The target was a helix-turn-helix transcriptional regulator from Mycobacteriales.

Target sequence: MRQPVTRIADYRRPHYERPIPGRPVAPGVERQQPVVPTAPPLRKPKLSRREVEVLMAWLAADSKEEAAEALFIAASTVSTHLARIRAKYTAVGRPAPTKTHLLARALQDGITRLEDW

Starting nanobody (numbered sequentially, not by an antibody scheme): EVQLVESGGGLVKPGGSLRLSCAASGFTLSYNSMAWFRQAPGKEREFVSAIRKNGRTEYADSVKGRFTISRDNAKNSLYLQMNSLRAEDTAVYYCAAGPPFRDVEDESDVDVWGQGTLVTVSS

The predicted pose of the binder on its target:
Amino acid sequence: MRQPVTRIADYRRPHYERPIPGRPVAPGVERQQPVVPTAPPLRKPKLSRREVEVLMAWLAADSKEEAAEALFIAASTVSTHLARIRAKYTAVGRPAPTKTHLLARALQDGITRLEDW
Amino acid sequence: EVQLVESGGGLVKPGGSLRLSCAASGFTLSYNSMAWFRQAPGKEREFVSAIRKNGRTEYADSVKGRFTISRDNAKNSLYLQMNSLRAEDTAVYYCAAGPPFRDVEDESDVDVWGQGTLVTVSS
């Protein structure tokens, strides 16, 4: 029943045996259901509205120059914001050194959804 | 040098159609979310339609089914096809650009405004 799992409380079973009248349920379902620890909630950094805008423009862009153009700011400003965003993720134990990591973090944290991509 | 320049406005009878164009210069239009707003005489500027970088569109309820937003990335241009025009559609229409993952539905979302083009719907 319960496993130390960080992601999914997953057991499935179907394998539902159907009772036959007058027959006991198979012993395979009688074990005491262990308590599966719930994975702790992911720690979320506190990103400002501007940091979220910069993160999303960066994730949608092929370069910092494209992201900067989309935000009407300098590329160095994009770099400064990305450094702050990465530092905030590191501070909550979820380092994001690559763009792929940042996309995964944004999806995990509800900043964006797969349907938007 | 970033500019949005609208064109295609004019006088049209009720039930008629117009197509507005908005040419972007100084930036690549496809990197942004784009929108149309309008301002009727004596009223506040209001949202008409938006298109995100990913192509998702939104429309104000008053124009759904009659107006279609689109863009042509090769021409760096945004369009608004307006059909079944009504007198209450009379307004100055503005092209607007904002951040790529926002529906640009509020003036506070707009980074760049065009100068506007007048649409008059009158008998």
């Amino acid at each position: 029943m319960r496993q130390p799992v960080t992601r999914i409380a997953d057991y499935r079973r179907p394998h539902y045996e159907r009772p036959i009248p007058g027959r006991p349920v198979a012993p395979g379902v009688e074990r005491q259901q262990p308590v599966v620890p719930t994975a702790p909630p992911l720690r979320k950094p506190k990103l400002s509205r501007r940091e979220v805008e910069v993160l999303m423009a960066w994730l949608a862009a092929d370069s910092k120059e494209e992201a900067a153009e989309a935000l009407f700011i300098a590329a160095s400003t994009v770099s400064t914001h990305l450094a702050r965003i990465r530092a905030k993720y590191t501070a909550v134990g979820r380092p994001a050194p690559t763009k792929t990591h940042l996309l995964a973090r944004a999806l995990q944290d509800g900043i964006t959804r797969l349907e938007d991509w | 040098e970033v500019q949005l320049v609208e064109s295609g406005g004019g006088l049209v009878k009720p039930g008629g159609s117009l197509r507005l164009s908005c040419a972007a210069s100084g930036f690549t239009l496809s990197y942004n979310s784009m929108a149309w707003f309008r301002q009727a005489p004596g009223k506040e500027r209001e949202f008409v339609s938006a298109i995100r970088k990913n192509g998702r569109t939104e429309y104000a309820d008053s124009v759904k089914g009659r107006f279609t937003i689109s863009r042509d990335n090769a021409k760096n241009s945004l369009y608004l096809q307006m059909n079944s025009l009504r007198a209450e559609d009379t307004a100055v229409y503005y092209c607007a650009a904002g951040p790529p993952f926002r529906d640009v539905e509020d003036e506070s979302d707009v980074d760049v405004w065009g100068q506007g083009t007048l649409v008059t719907v009158s008998s």

Every structure and outcome here is a computed prediction, with no measured affinity behind it.

Step 1 was P100Y, at a CDR3 proline that rested against target Ala57 and Ala70. The variant underperformed the starting design by a wide margin in silico and could not be placed reliably on the target. The space by those two helical alanines probably suited a compact ring and left too little room for tyrosine.

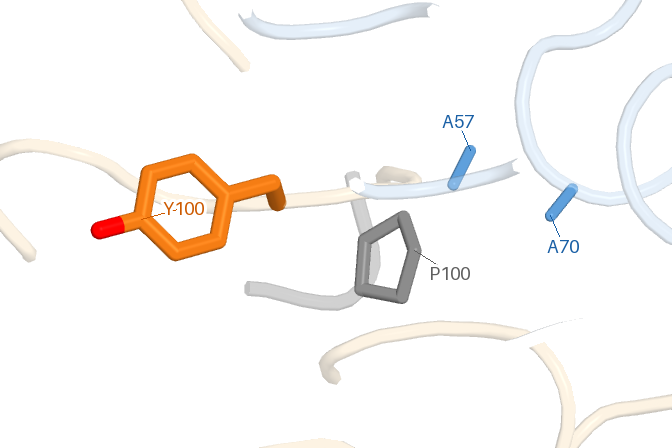
P100Y laid onto the earlier pose, with the old side chain gray, the new one orange, and target Ala57 and Ala70 blue. Only one of the repeated predictions is pictured each time, with dashes for its possible hydrogen bonds; the discussion ignores those that don't recur across predictions.

Step 2, D111N, took the charge off a CDR3 aspartate lying against target Phe72. It ran about level with the baseline. Binder Asn111 kept that contact, although binder Asn32 stopped packing against target Ala70. The charge apparently mattered little beside the aromatic ring, and the starting design was retained.

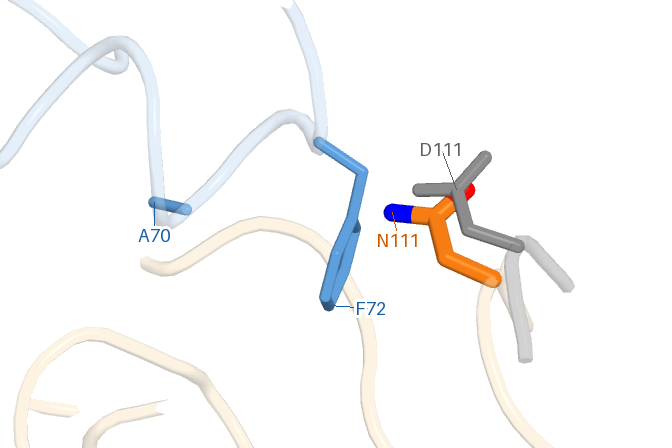
D111N with target Ala70 and Phe72.

In step 3, N32W replaced a CDR1 asparagine that touched target Ala70 and hydrogen-bonded to its backbone. This underperformed badly, leaving no trustworthy pose. Trading a small hydrogen-bonding amide for a bulky indole may have been too disruptive with the rest of the binder unchanged.

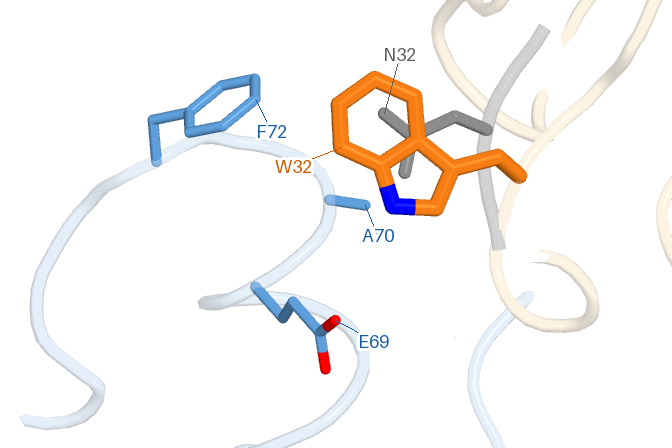
N32W with target Glu69, Ala70 and Phe72.

Step 4 combined F27Y+F101V+V112M. Binder Phe27 had contacted target Glu69 and Phe72, binder Phe101 had covered target Met56, Ala60 and Trp117, and binder Val112 had leaned on target Phe72. The combination underperformed in silico, and its placement was uncertain. Valine plausibly covered too little of the hydrophobic patch, but none of the substitutions was tested alone.

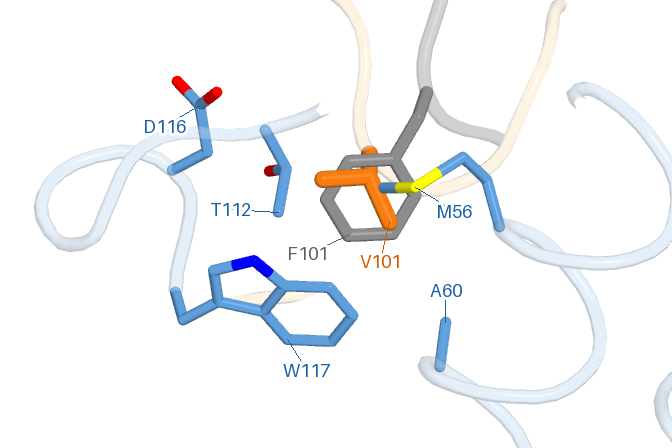
F101V with target Met56, Ala60, Thr112, Asp116 and Trp117.

Step 5 tried F27L+T28S+Y31H+N54T. In CDR1, Phe27 had touched target Glu69 and Phe72, Thr28 had hydrogen-bonded to target Glu69, and Tyr31 had lain against target Glu66 and Glu69. In CDR2, Asn54 had bonded to the backbone of target Asp116. The variant underperformed heavily, with no dependable binding mode. Trimming so many contacting side chains together may have cost both packing and hydrogen bonds.

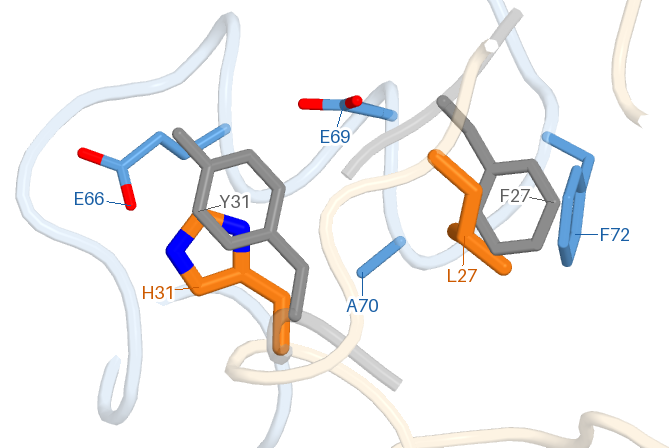
Y31H and F27L with target Glu66, Glu69, Ala70 and Phe72.

Step 6 was G26K+N32W+F101Y+V112I. Binder Gly26 had no stable partner, while the other old residues met target Ala70, the Met56/Ala60/Trp117 patch and Phe72, respectively. Predicted performance was essentially unchanged, so the baseline stayed.

In a shifted pose, binder Trp32 lay against target Glu69, Ala70 and Phe72, binder Tyr101 against target Met56 and Ala57, and binder Ile112 against target Phe72. The binder's Lys26 stayed free, its Phe27 lost its contacts and its Lys53 left target Ala60. Tryptophan could therefore fit at position 32 in this company, perhaps by taking over the surface that binder Phe27 had covered.

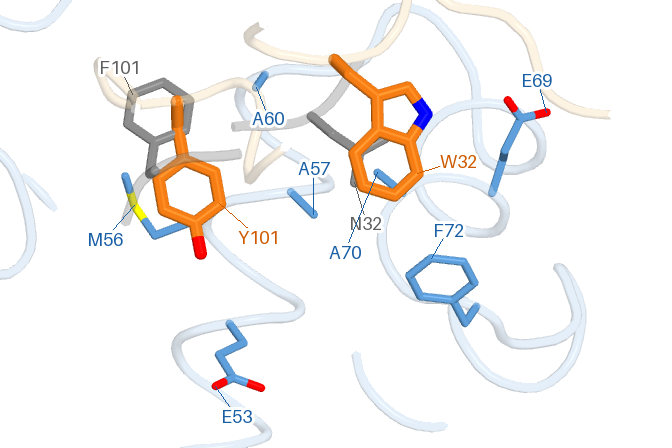
F101Y and N32W with target Glu53, Met56, Ala57, Ala60, Glu69, Ala70 and Phe72.

Step 7, A97F, enlarged a residue at the base of CDR3 that had no consistent target contact. It underperformed severely in silico and yielded no credible pose. With no direct contact to lose, the likelier cause was a phenyl ring crowding the neighbouring loops or the target.

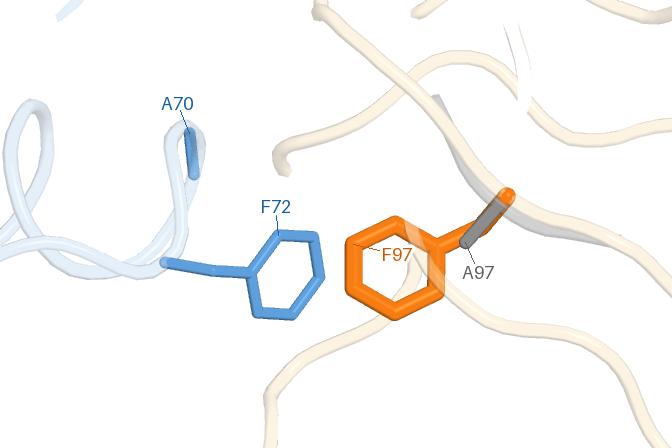
A97F laid onto the earlier pose, with target Ala70 and Phe72.

Step 8 brought Y31R+K53R+D111N. Binder Tyr31 had rested on target Glu66 and Glu69, binder Lys53 had touched target Ala60 and salt-bridged to Glu66, and binder Asp111 had met target Phe72. This variant outperformed the starting design in silico and became the baseline.

The pose shifted, and binder Arg31 formed salt bridges with both glutamates. Binder Arg53 only grazed target Ala60, and binder Asn111 stayed on target Phe72. The binder's Pro99 and Arg102 gained packing against target Glu53 and Arg49, respectively, while its Thr28 lost a hydrogen bond to target Glu69 and its Arg52 lost a salt bridge to target Asp116. A cation facing the acidic pair was the most appealing explanation, especially as D111N alone had been neutral, but Y31R was not isolated.

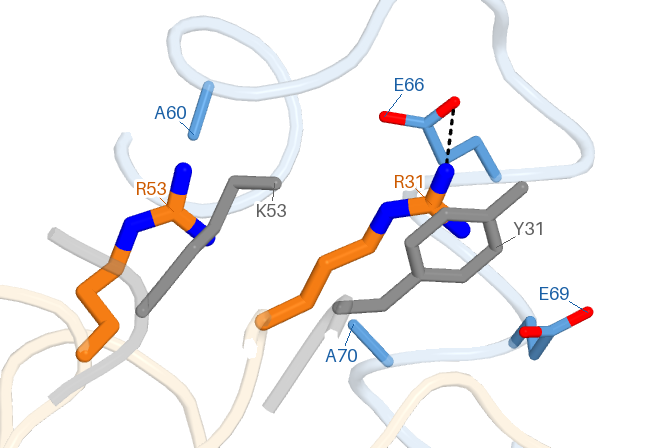
Y31R and K53R with target Ala60, Glu66, Glu69 and Ala70.

Step 9 applied F27W+F101L+R102Q+V112D. Binder Phe27 and Val112 had flanked target Phe72, binder Phe101 had occupied its hydrophobic patch, and binder Arg102 had salt-bridged to target Glu53 beside Arg49. The result greatly underperformed the new baseline, and no reliable complex emerged. Placing a carboxylate at a nonpolar contact while resizing both phenylalanines could have spoiled the packing.

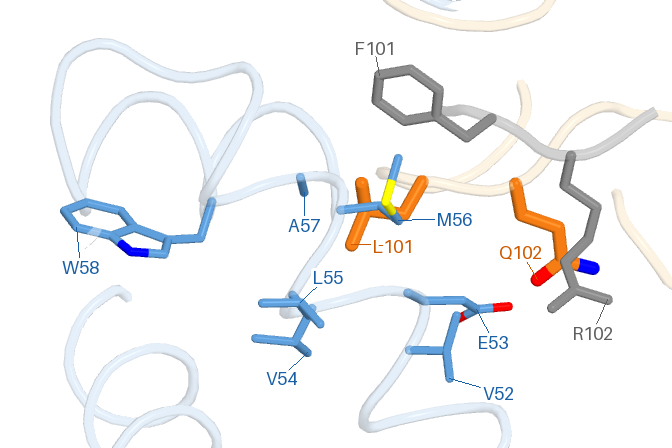
F101L and R102Q laid onto the earlier pose, with target residues Val52 through Trp58.

Step 10 was D109N alone. This CDR3 aspartate had paired with target Arg49 in the starting design but had no lasting contact in the current baseline. The substitution outperformed in silico and was carried forward. Binder Asn109 hydrogen-bonded to target Arg49, binder Thr28 regained its bond to target Glu69, and binder Pro99 left target Glu53. In this pose, a neutral amide seemingly found a better arrangement than the carboxylate, even near an arginine.

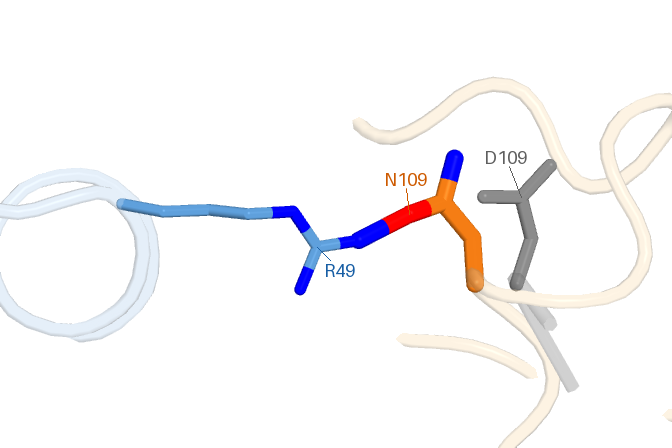
D109N with target Arg49.

Step 11 tested R31Y+N32L+G98R+N111L. The binder's Arg31 had salt-bridged to target Glu66, its Asn32 had bonded to target Ala70, its Asn111 had touched target Phe72, and its Gly98 had no regular partner. The set underperformed by a large margin, without a settled pose. Losing both polar interactions in CDR1 was a plausible cause, as was the bulk and charge added at position 98.

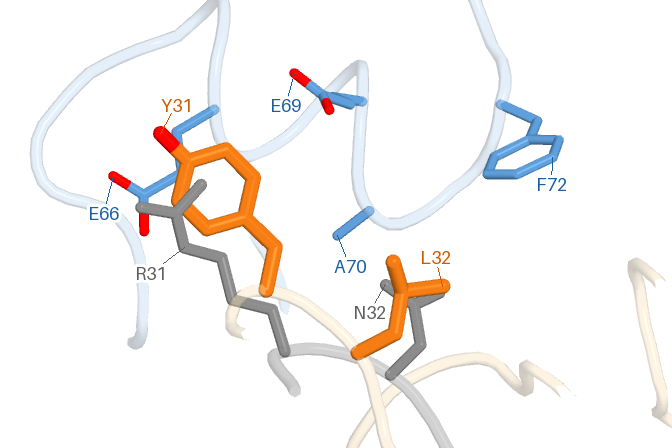
R31Y and N32L with target Glu66, Glu69, Ala70 and Phe72.

Step 12, A97F+P100I+N109W, changed CDR3 residues that had respectively brushed target Phe72, rested on target Ala70 and hydrogen-bonded to target Arg49. It underperformed sharply in silico, and its contacts could not be assigned. Crowding seemed likely given steps 1 and 7, perhaps compounded by removing the amide at position 109.

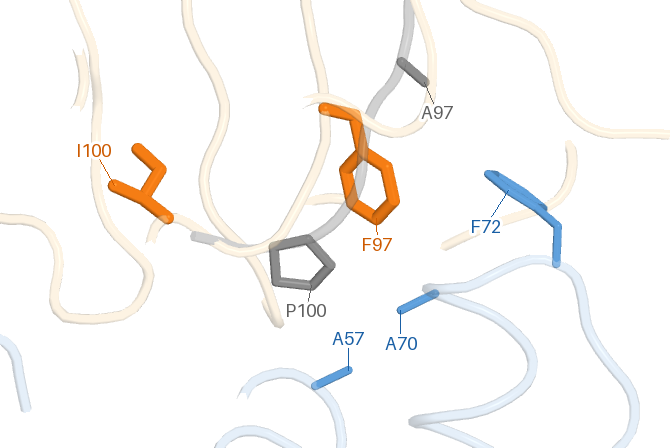
A97F and P100I with target Ala57, Ala70 and Phe72.

In step 13 the substitutions were F27H+R31Y+F101Q+N111E. Binder Phe27 and Asn111 had bordered target Phe72, binder Arg31 had paired with target Glu66, and binder Phe101 had covered target Met56, Ala60 and Trp117. The baseline far outperformed this variant, which found no convincing pose. More polar side chains at the packing sites, together with the missing cation, probably removed too much complementarity.

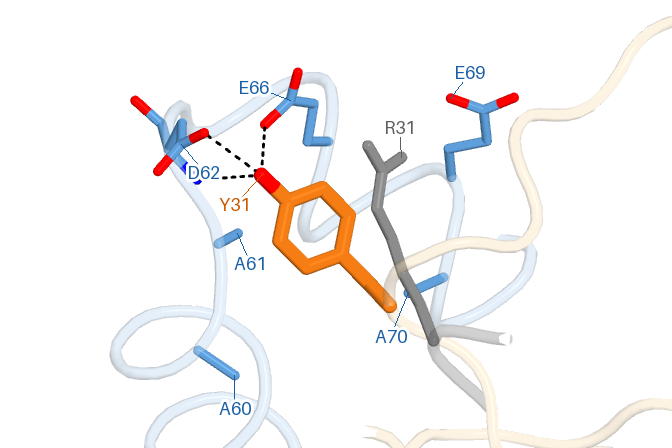
R31Y with target Ala60, Ala61, Asp62, Glu66, Glu69 and Ala70.

Step 14 was S33A+R102S+S108D. Binder Ser33 had no persistent contact, and binder Ser108 only skimmed target Arg49. Binder Arg102 had salt-bridged to target Glu53 and bonded to the backbone of target Arg49, close to that residue's positive charge. The outcome was roughly a tie, and the baseline was kept.

Binder Ser102 just reached target Glu53, the other new residues found no partner, and binder Thr28 lost a hydrogen bond to target Glu69. The arginine appeared dispensable, possibly because charge repulsion had offset its salt bridge.

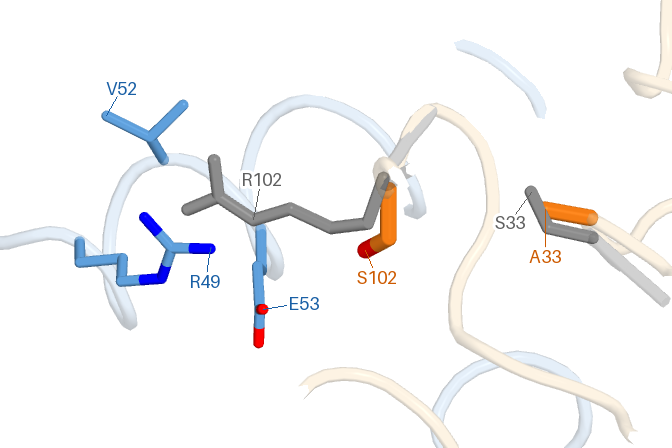
R102S and S33A with target Arg49, Val52 and Glu53.

Step 15 used N32L+R102S+S108R+N111L. Binder Asn32 had held the backbone of target Ala70, binder Arg102 and Ser108 had sat near target Arg49, and binder Asn111 had met target Phe72. In silico, the variant underperformed substantially.

Both leucines packed against target Phe72, and binder Leu32 still touched target Ala70, but without the hydrogen bond. Binder Ser102 grazed target Glu53, and binder Arg108 stayed unpaired. The binder's Arg53 gained a bond to the backbone of target Ala60 and its Pro99 reached target Leu71, while its Thr28 lost a bond to target Glu69. Since R102S had been tolerated, suspicion fell on the lost amides or on the new cation near target Arg49.

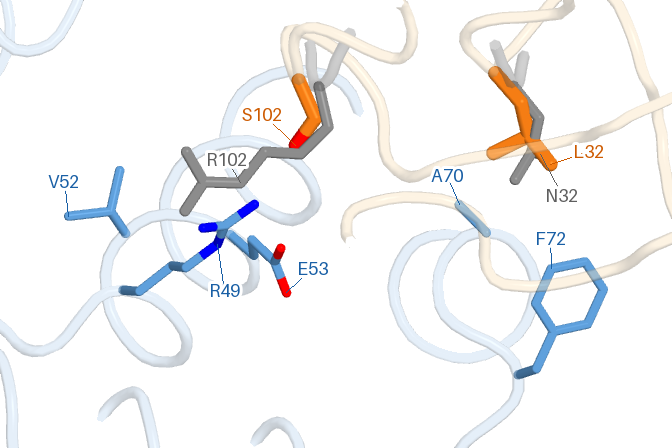
N32L and R102S with target Arg49, Val52, Glu53, Ala70 and Phe72.

Step 16 introduced G26N+R31T+N32F+V112M. In that order, the old residues had brushed target Glu69, salt-bridged to target Glu66, hydrogen-bonded to target Ala70 and touched target Phe72. The design underperformed drastically and lacked a well-defined pose. As in step 11, removing CDR1's cation and amide together may have been responsible.

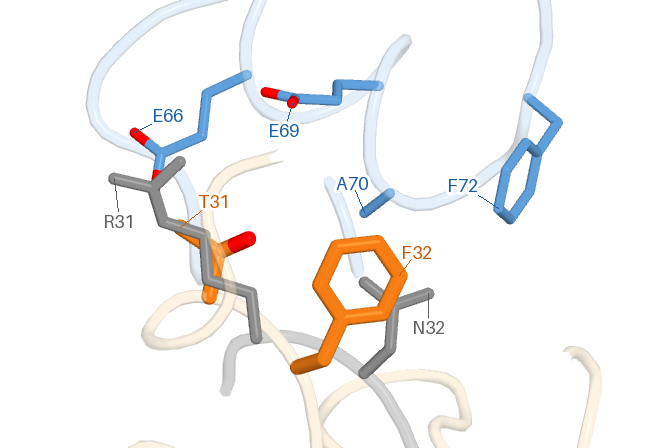
N32F and R31T with target Glu66, Glu69, Ala70 and Phe72.

Step 17 was N32Q+R53K+G98N+F101R. Binder Asn32 had bonded to target Ala70, and binder Arg53 had lightly touched target Ala60, Asp116 and Trp117. The binder's Gly98 had been free, and its Phe101 had sat on the hydrophobic patch. The variant strongly underperformed in silico, leaving its position unresolved. A charge on that patch looked unfavorable, and the longer glutamine may have misplaced the backbone hydrogen bond.

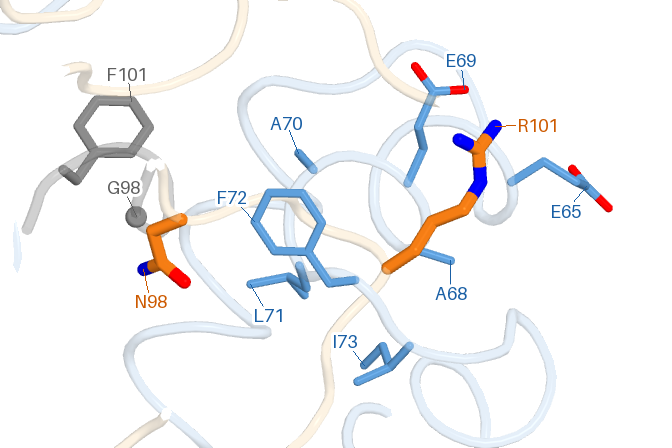
F101R and G98N laid onto the earlier pose, with target Glu65 and Ala68 through Ile73.

Step 18, R52K, altered a CDR2 arginine that no longer engaged the target consistently. It neither outperformed nor underperformed the baseline, which stayed in place. The lysine was equally unengaged, as might be expected of a conservative swap outside the contact surface.

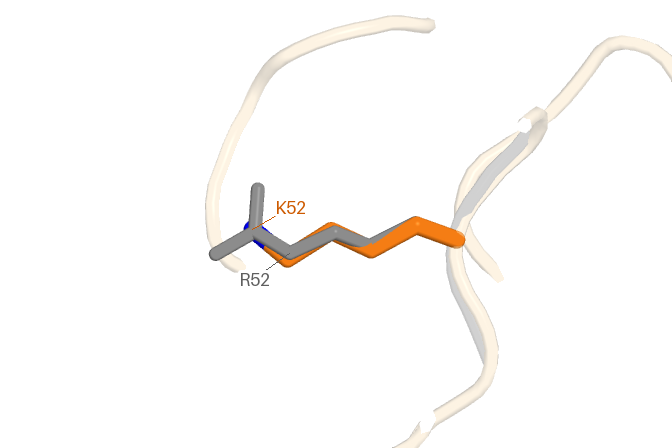
R52K with the old binder laid onto the new pose and no target residue near enough to draw.

Step 19 combined S33A+R52K+G98M+R102S. Of the old residues, only binder Arg102 had steady contacts, with target Arg49 and Glu53. The combination outperformed the baseline in silico and replaced it.

Binder Met98 lightly touched target Ala70, and the other new residues had no stable partners. Elsewhere, binder Asn32 gained packing against target Phe72, binder Arg53 settled against target Ala60, and binder Asn54 bonded to the backbone of target Asp116, although binder Thr28 lost a bond to target Glu69. The other substitutions had all appeared in neutral variants, so G98M may have helped by adjusting the loops. It was never tested alone, however, and its own contact did not explain the gain.

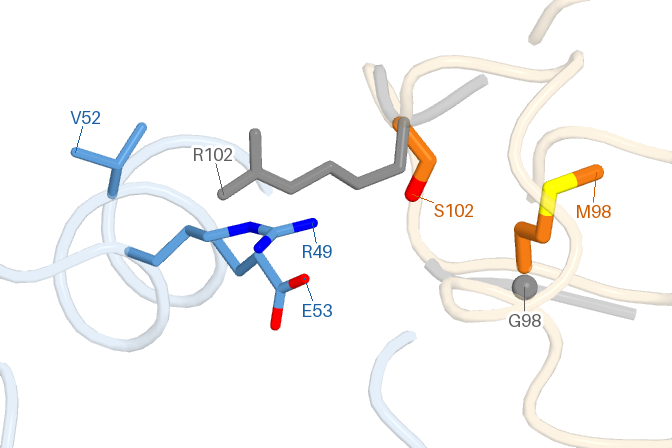
R102S and G98M with target Arg49, Val52 and Glu53.

That design, Y31R+S33A+R52K+K53R+G98M+R102S+D109N+D111N, was the best overall. It far outperformed the start in silico and had a confidently predicted interface.

Final sequence: EVQLVESGGGLVKPGGSLRLSCAASGFTLSRNAMAWFRQAPGKEREFVSAIKRNGRTEYADSVKGRFTISRDNAKNSLYLQMNSLRAEDTAVYYCAAMPPFSDVEDESNVNVWGQGTLVTVSS

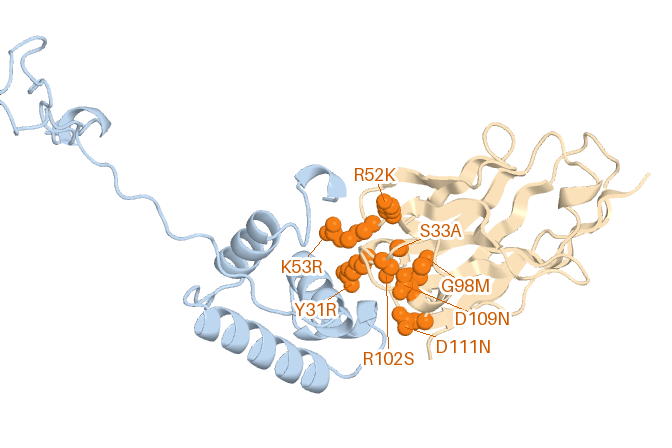
The final complex, with the target pale blue, the binder pale orange and side chains that differ from the start as orange spheres.

Taken together, the predictions favored a binder that packed against two nonpolar sites. Target Phe72 was surrounded by binder Val2, Phe27, Asn32, Ala97, Asn111 and Val112. The target's Met56, Ala60 and Trp117 were covered by binder Phe101, where only another aromatic, tyrosine, appeared in a variant that held level. Between these sites, compact binder Pro100 fitted against target Ala57 and Ala70.

Around that core, they favored arginine at binder position 31 facing target Glu66 and Glu69, with the backbone of binder Thr28 also bonding to Glu69. Small amides suited the target's exposed backbone: binder Asn32 at target Ala70, and binder Asn54 at target Glu115 and Asp116. Near target Arg49, which finally paired with binder Asp106, asparagine was preferred at binder position 109 and no cation was needed at 102.

The predictions argued against bulky residues at binder positions 97 and 100. They also disfavored nonaromatic residues at 101 and replacements for binder Phe27, though that evidence came only from combined substitutions. Replacing binder Asn32 was risky too, since every such variant greatly underperformed except one, in which tryptophan came with other changes and a shifted pose.